# Minibinder variants against a CENP-V/GFA domain protein

The target is a bacterial CENP-V/GFA domain-containing protein, possibly a single domain of it.

Target sequence: MSLKGICLCGEVSFELSGALPPIYQCHCSLCRKVSGSSSNSALIVKADNFKWLSSTNSIGRYVSSSGFKSEFCQCCGSPVPNLSSSKDKYWVPAELMSEDLETTIKAHVYVNSRANWDEAFICDNVEEFATMPSESEWLKLSDKPYA

Starting 70-residue binder: GSNIDFAASLSSAERRRLLRELNEIYERAMRLHAEAEGRGDKEAAKAYGLINVESMDMMQDLMMEIMKEN

Computed backbone of the complex, before any changes:
């Protein structure tokens, strides 16, 4: 079985083979900063199960002095897979996969480093909308003070 | 073989113990890196960065094997 992944603009694509590993989410400050979000969601696959389908010429790279590495499509900004320092595995952003995944989140790591606005235990004060809310519904969200 | 092969060869208890120990090393190296950066010690900062990279690499292998146990 193989599954294809692709960045937002289509310039970077790859293929995963074999059984799909579980997804994990990392909530550390570096993952939050690089994603601009609450976490990264990713799979780690054996390098033998990974294959580029596109050239990698459009992949940009940032490496911090602390050793943190980020690779991304220079055209659209999507994070893209990167090879581990041991070269035996790839880190793969979960939502680049082109099809619905037959895997689930099995772990959250560094939950003590969650952003202060990402409060997992205060669900009663958070509205859920099946699609985008109406303009009036959006305005009502700003009227609720948050304790 | 590889770091993945090594992680697969361990017992469940060994994986969890090693993961905890590596995380402690990683967190300490991150603090020491920040301190070296703050004093301008580029050589020390680079050394701690290498420790961070290698620690995280092995932690990922262990985490993946632990998630497969279920």
């Amino acid at each position: 079985m193989s599954l294809k992944g692709i960045c937002l603009c289509g310039e970077v694509s790859f293929e995963l083979s074999g059984a799909l590993p579980p997804i994990y989410q990392c909530h550390c400050s570096l993952c939050r900063k690089v994603s601009g979000s609450s976490s990264n969601s990713a799979l780690i696959v054996k390098a033998d199960n990974f294959k580029w389908l596109s050239s990698t010429n459009s992949i940009g790279r940032y490496v911090s002095s602390s050793g943190f590495k980020s690779e991304f499509c220079q055209c659209c900004g999507s994070p893209v897979p990167n090879l581990s320092s041991s070269k035996d595995k790839y880190w793969v952003p979960a939502e680049l996969m082109s099809e619905d995944l037959e895997t689930t989140i099995k772990a959250h790591v560094y939950v003590n480093s969650r952003a202060n606005w990402d409060e997992a235990f205060i669900c009663d004060n958070v509205e859920e909308f099946a699609t985008m809310p109406s303009e009036s519904e959006w305005l009502k969200l700003s009227d609720k003070p948050y304790a | 073989g590889s770091n993945i092969d090594f992680a697969a060869s361990l017992s469940s208890a060994e994986r969890r113990r090693l993961l905890r120990e590596l995380n402690e090393i990683y967190e300490r190296a991150m603090r020491l890196h920040a301190e070296a950066e703050g004093r301008g010690d580029k050589e020390a900062a680079k050394a701690y960065g290498l420790i961070n990279v290698e620690s995280m690499d092995m932690m990922q292998d262990l985490m993946m094997e632990i998630m497969k146990e279920n």

The target's site combines a nonpolar patch (Pro21, Pro22, Tyr24, Ile44), a stretch of small residues (Ser65, Ser66, Gly67) and a polar region (Ser85, Ser86, Asp88, Lys89). The binder's helix 3 crosses all three, while helix 2 reaches target Ser65, Ser66 and Tyr110, and helix 1 begins beside target Lys46 and Asp88.

All structures and effects described here are computed, not measured. Each variant is compared with its parent, the best design so far, and every swap is in the binder.

## 1. Ser2 and Gly49

Should the binder carry alanine in place of Ser2 and asparagine in place of Gly49, its predicted affinity falls. In the parent, Ser2 rests against target Asp88, and Gly49 on helix 3 grazes target Ser65, Ser66 and Gly67. Asparagine may crowd that stretch, but the variant cannot be placed reliably and neither swap is isolated.

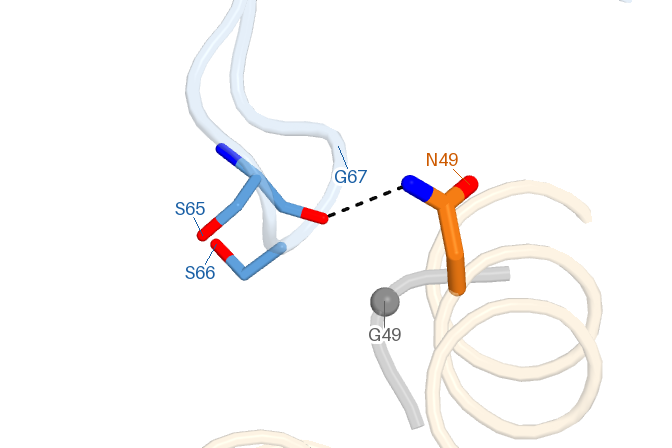
Asparagine (orange) in place of Gly49 (gray), with target Ser65, Ser66 and Gly67 (blue). In every panel, a dashed line is a polar contact in that particular model; the text counts only contacts that most of the models share.

## 2. Asn52

Isoleucine in place of Asn52 is predicted to impair binding. From helix 3, Asn52 hydrogen-bonds to the backbone of target Ser66. An isoleucine side chain cannot, which may explain the loss, although the variant's binding geometry is uncertain.

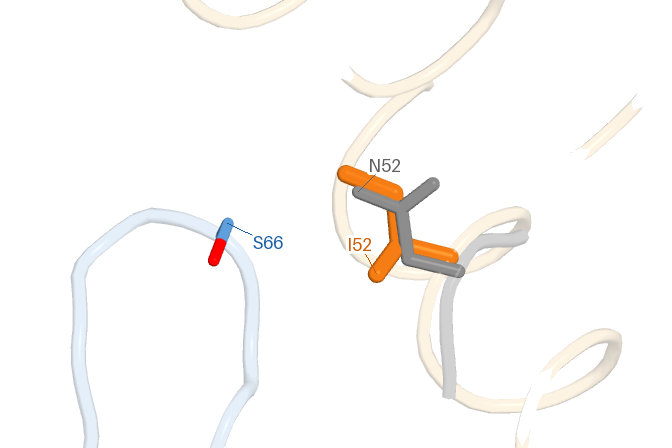
Isoleucine in place of Asn52, with target Ser66.

## 3. Met64 and Met67

If you put phenylalanine in place of Met64 and tryptophan in place of Met67, modelled binding goes down. Late in helix 3, Met64 covers target Pro21, Pro22 and Ile44, while Met67 meets target Pro22, Tyr24, Lys106 and Ala107. Rigid rings may fit less well than flexible methionines, but no dependable complex emerges and either swap could be responsible.

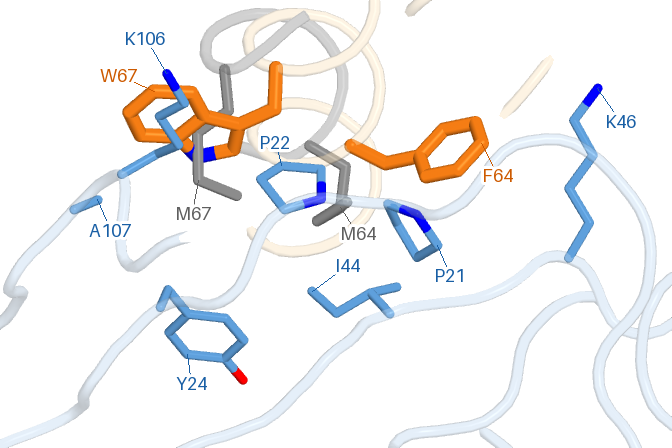
Phenylalanine and tryptophan in place of Met64 and Met67, with target Pro22, Tyr24 and Ile44.

## 4. Met30 and Met64

With valine in place of Met30 and isoleucine in place of Met64, affinity is expected to fall. Met30 on helix 2 lies against target Ser66, and Met64 against the nonpolar patch. Shorter, branched side chains might not reach these surfaces, though the new arrangement is unresolved and the two effects cannot be separated.

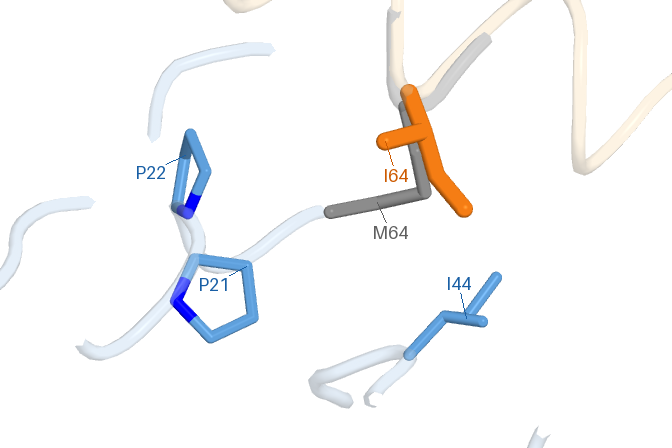
Isoleucine in place of Met64, with target Pro21, Pro22 and Ile44.

## 5. Ser2

Arginine in place of Ser2 makes no real difference to predicted binding. Serine in this N-terminal loop touches target Asp88, whereas arginine finds no lasting partner despite its complementary charge. Binder Met67 also loses contact with target Lys106. The parent stays.

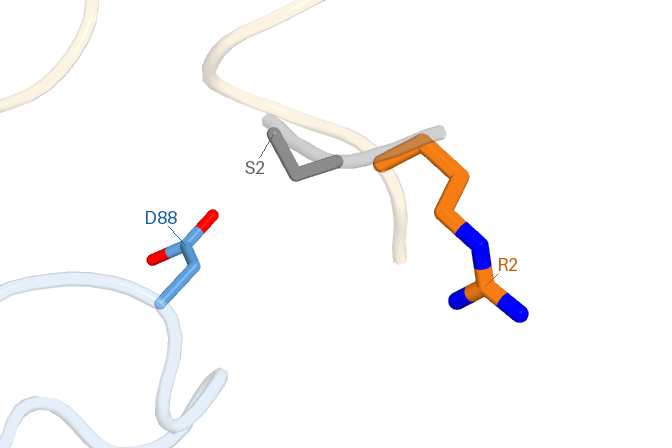
Arginine in place of Ser2, with target Asp88.

## 6. Gln60

If you put methionine in place of Gln60, computed binding goes up. Both side chains reach from helix 3 to target Ile44, so the gain plausibly comes from covering a hydrophobic residue with a nonpolar group instead of an amide. Met60 is carried forward.

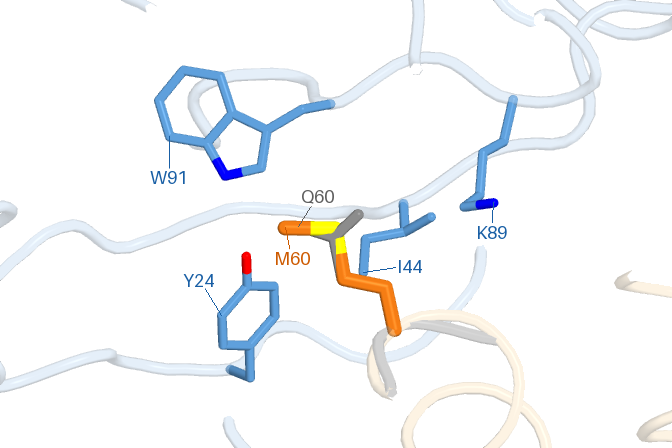
Methionine in place of Gln60, with target Tyr24, Ile44, Lys89 and Trp91.

## 7. Tyr26 and Asp61

Should the binder carry methionine in place of Tyr26 and tyrosine in place of Asp61, its predicted affinity falls sharply. Tyr26 on helix 2 only brushes target Leu30 and Tyr110. Asp61 on helix 3 forms a salt bridge with target Lys89, near target Asp88. The variant has no trustworthy placement; losing a ring at 26, adding one at 61, or both could be the cause.

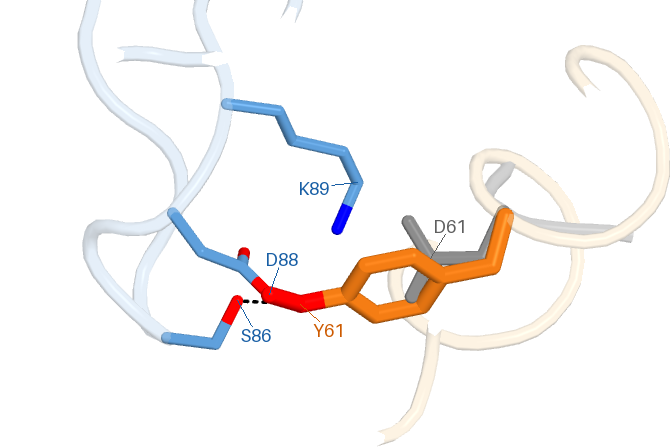
Tyrosine in place of Asp61, with target Ser86, Asp88 and Lys89.

## 8. Tyr26

Phenylalanine in place of Tyr26 is expected to impair binding. Without its hydroxyl, the ring still skims target Tyr110 but no longer target Leu30. Such faint contacts do not readily explain the loss.

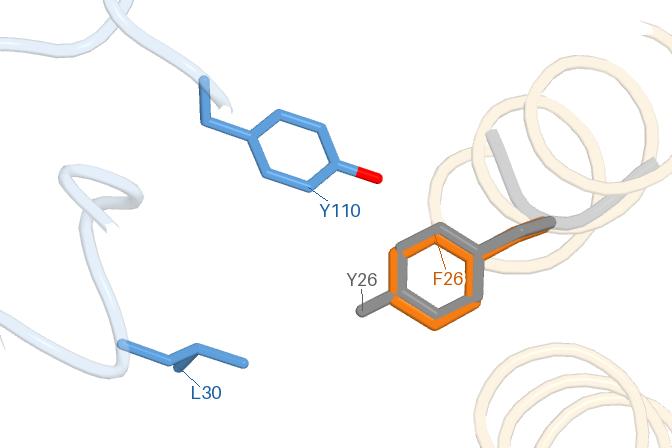
Phenylalanine in place of Tyr26, with target Leu30 and Tyr110.

## 9. Ile4

If you put valine in place of Ile4, modelled binding stays put. On helix 1, valine keeps the contacts with target Lys46 and Asp88 and shows a backbone hydrogen bond to the latter. Isoleucine's extra carbon seems dispensable, but the swap is not kept.

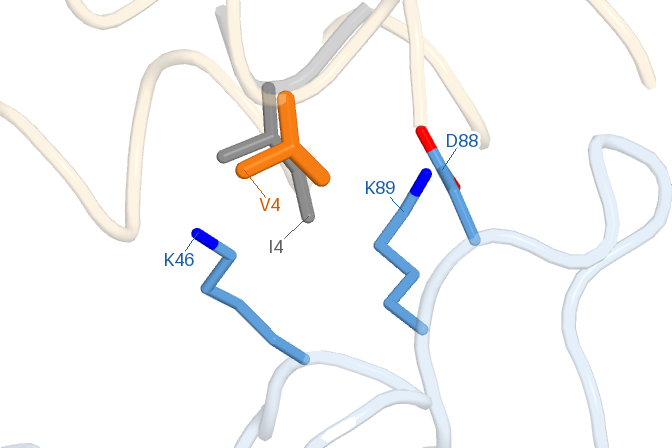
Valine in place of Ile4, with target Lys46, Asp88 and Lys89.

## 10. Asp61

Should the binder carry serine in place of Asp61, its predicted affinity rises. A hydrogen bond replaces the salt bridge to target Lys89, and a negative charge beside target Asp88 disappears, probably easing repulsion. Binder Asp57 gains contacts with target Ser85 and Ser86, and binder Met64 reaches target Val45, while binder Met67 leaves target Ala107. Ser61 joins the parent.

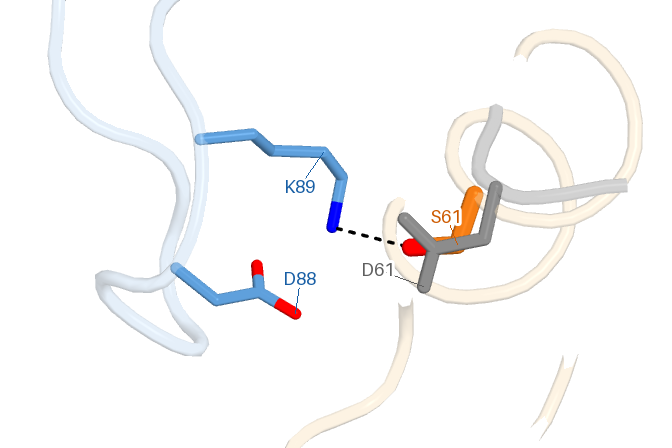
Serine in place of Asp61, with target Asp88 and Lys89.

## 11. Ile4 and Val53

Valine in place of Ile4 with glutamate in place of Val53 leaves computed binding about the same. Position 4 keeps its contacts. On helix 3, glutamate trades packing against target Gly67 for a salt bridge to target Lys69 and a hydrogen bond to target Ser85. The cost of desolvating its charge may offset those bonds. Neither swap is retained.

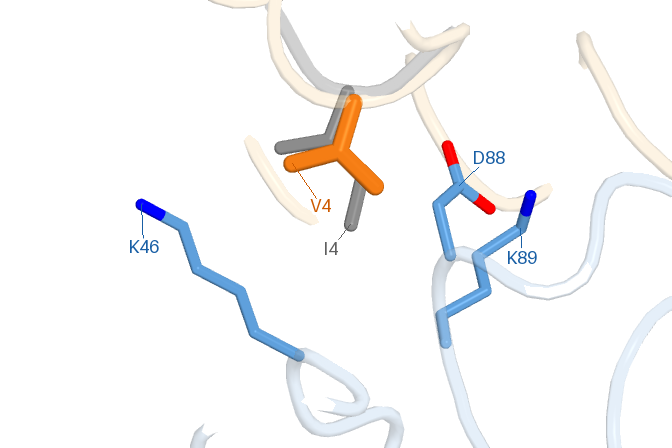
Valine in place of Ile4, with target Lys46, Asp88 and Lys89.

## 12. Ser2 and Asn3

If you put arginine in place of Ser2 and aspartate in place of Asn3, predicted binding goes down. Arginine hardly reaches target Asp88. Aspartate keeps the backbone hydrogen bond to that residue and touches target Ser86, but brings like charges together. Since arginine alone is neutral in an earlier parent, this repulsion is the likelier cause.

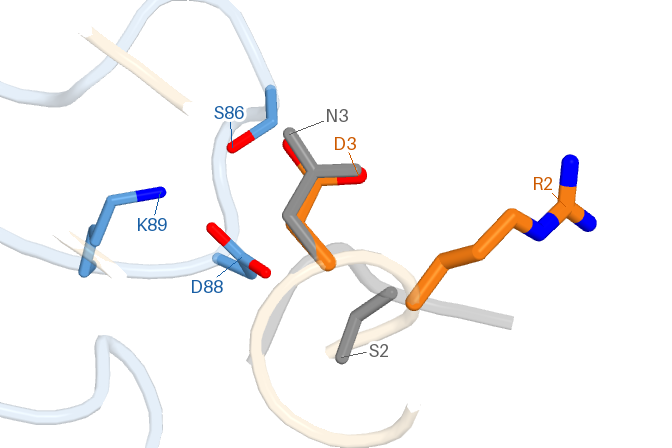
Arginine and aspartate in place of Ser2 and Asn3, with target Ser86, Asp88 and Lys89.

## 13. Ile4

Should the current parent carry valine in place of Ile4 alone, its modelled affinity holds steady. Contacts with target Lys46, Asp88 and Lys89 persist, including the backbone hydrogen bond, so either side chain appears to fit. Ile4 remains.

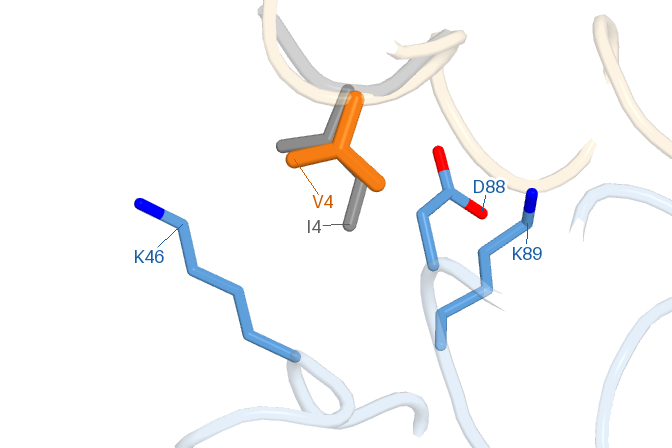
Valine in place of Ile4, with target Lys46, Asp88 and Lys89.

## 14. Asn3 and Asp57

Aspartate in place of Asn3 with glutamate in place of Asp57 is predicted to impair binding severely. Asp57 on helix 3 hydrogen-bonds to target Ser85 and Ser86 and pairs with target Lys89. The longer glutamate loses that salt bridge and the bond to the Ser86 side chain. Binder Asp3 now pairs with Lys89 but sits near the negative target Asp88. The disturbed network may explain much of the drop, though the glutamate is not tested alone.

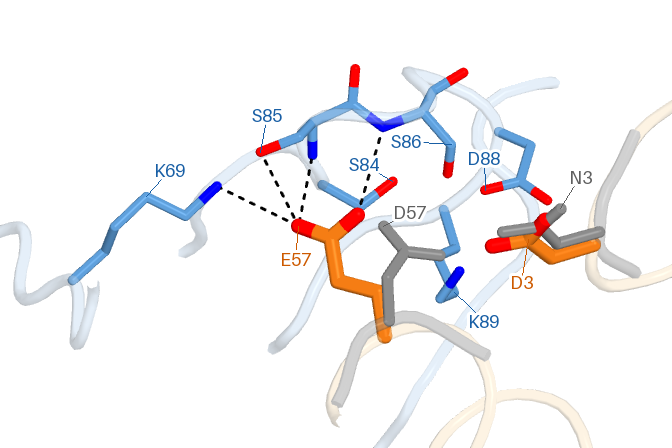
Aspartate and glutamate in place of Asn3 and Asp57, with target Ser85, Ser86, Asp88 and Lys89.

## 15. Val53

If you put phenylalanine in place of Val53, computed binding goes down. Valine sits against target Gly67, and the ring extends to target Val63 and Phe68 as well. Added contact does not explain a loss; the bulk may hinder the seating of helix 3.

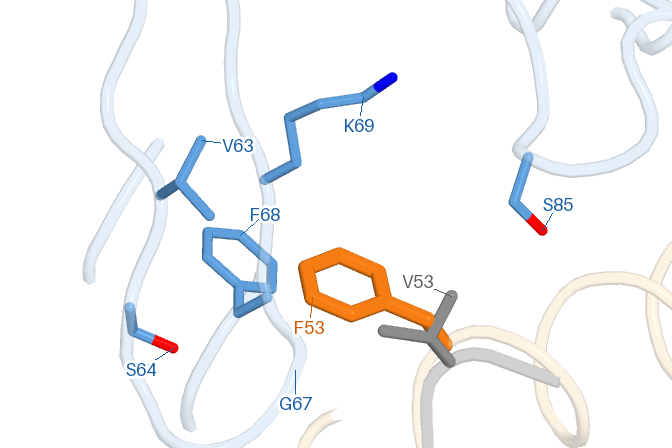
Phenylalanine in place of Val53, with target Val63, Gly67 and Phe68.

## 16. Gly49 and Lys68

Should the binder carry alanine in place of Gly49 and glutamine in place of Lys68, its predicted affinity rises. Alanine settles against target Ser66, which glycine scarcely reaches, and may steady helix 3. At that helix's far end, glutamine removes a positive charge near target Lys46 and lightly touches target Pro21 and Pro22. Binder His33 loses hydrogen bonds to target Ser65 and Ser66. Either swap could supply the gain, and both are carried forward.

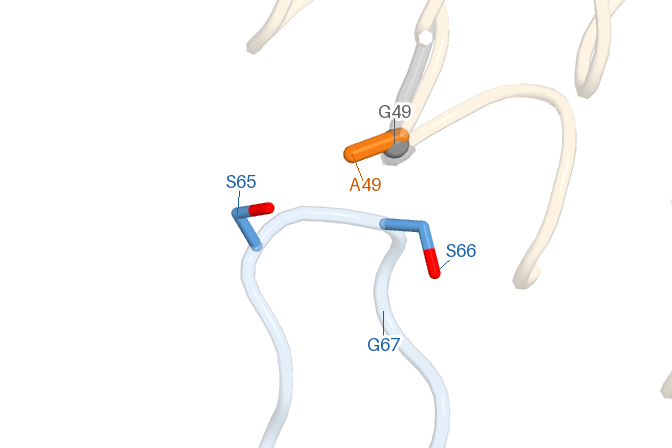
Alanine in place of Gly49, with target Ser65, Ser66 and Gly67.

## 17. Ile4

Arginine in place of Ile4 is expected to impair binding. It preserves the contacts with target Lys46, Asp88 and Lys89 but sets a positive charge beside that first lysine, a likely source of repulsion.

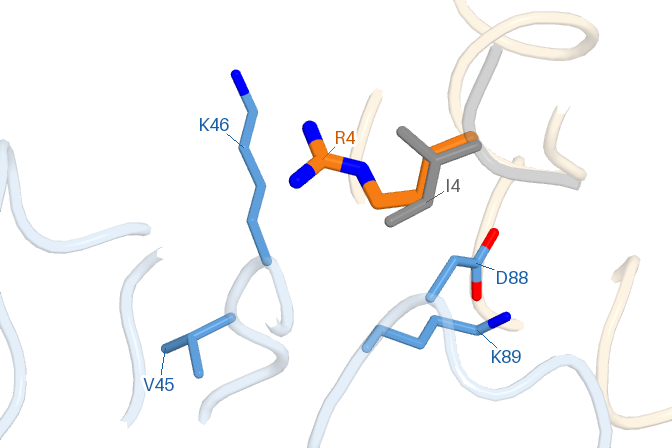
Arginine in place of Ile4, with target Lys46, Asp88 and Lys89.

## What the target wants

The best design is variant 16, which carries Ala49, Met60, Ser61 and Gln68 and is predicted to bind far better than the start, with a confidently modelled interface.

Final sequence: GSNIDFAASLSSAERRRLLRELNEIYERAMRLHAEAEGRGDKEAAKAYALINVESMDMMMSLMMEIMQEN

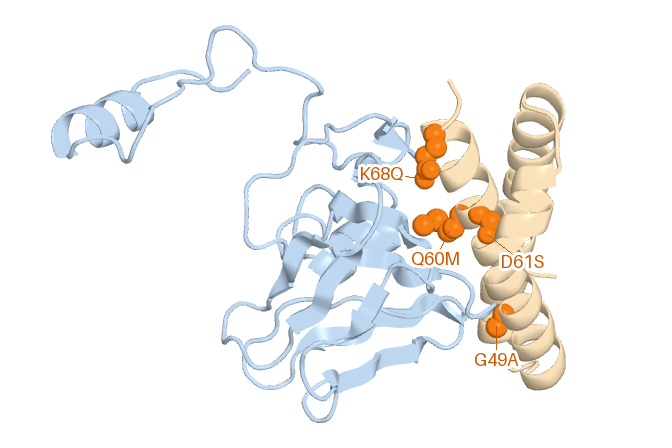
The final complex, with the target pale blue, the binder pale orange and the changed side chains as orange spheres.

The predictions favor an interface carried mainly by helix 3. Methionines at binder positions 60, 63, 64 and 67 cover the target's nonpolar patch. Short polar side chains suit its loops: Asn52 for the backbone of target Ser66, Asp57 for target Ser85, Ser86 and Lys89, and a neutral Ser61 for that same lysine. Alanine at 49 and valine at 53 fit the close approach to target Ser66 and Gly67. Elsewhere, the models favor keeping Tyr26 and accept isoleucine or valine at 4.

They disfavor negative charge at binder positions 3 and 61, near target Asp88, and positive charge at 4 and possibly 68, near target Lys46. They also weigh against phenylalanine at 53 and, on the evidence of paired swaps only, against lengthening Asp57 or placing aromatic rings at 64 and 67.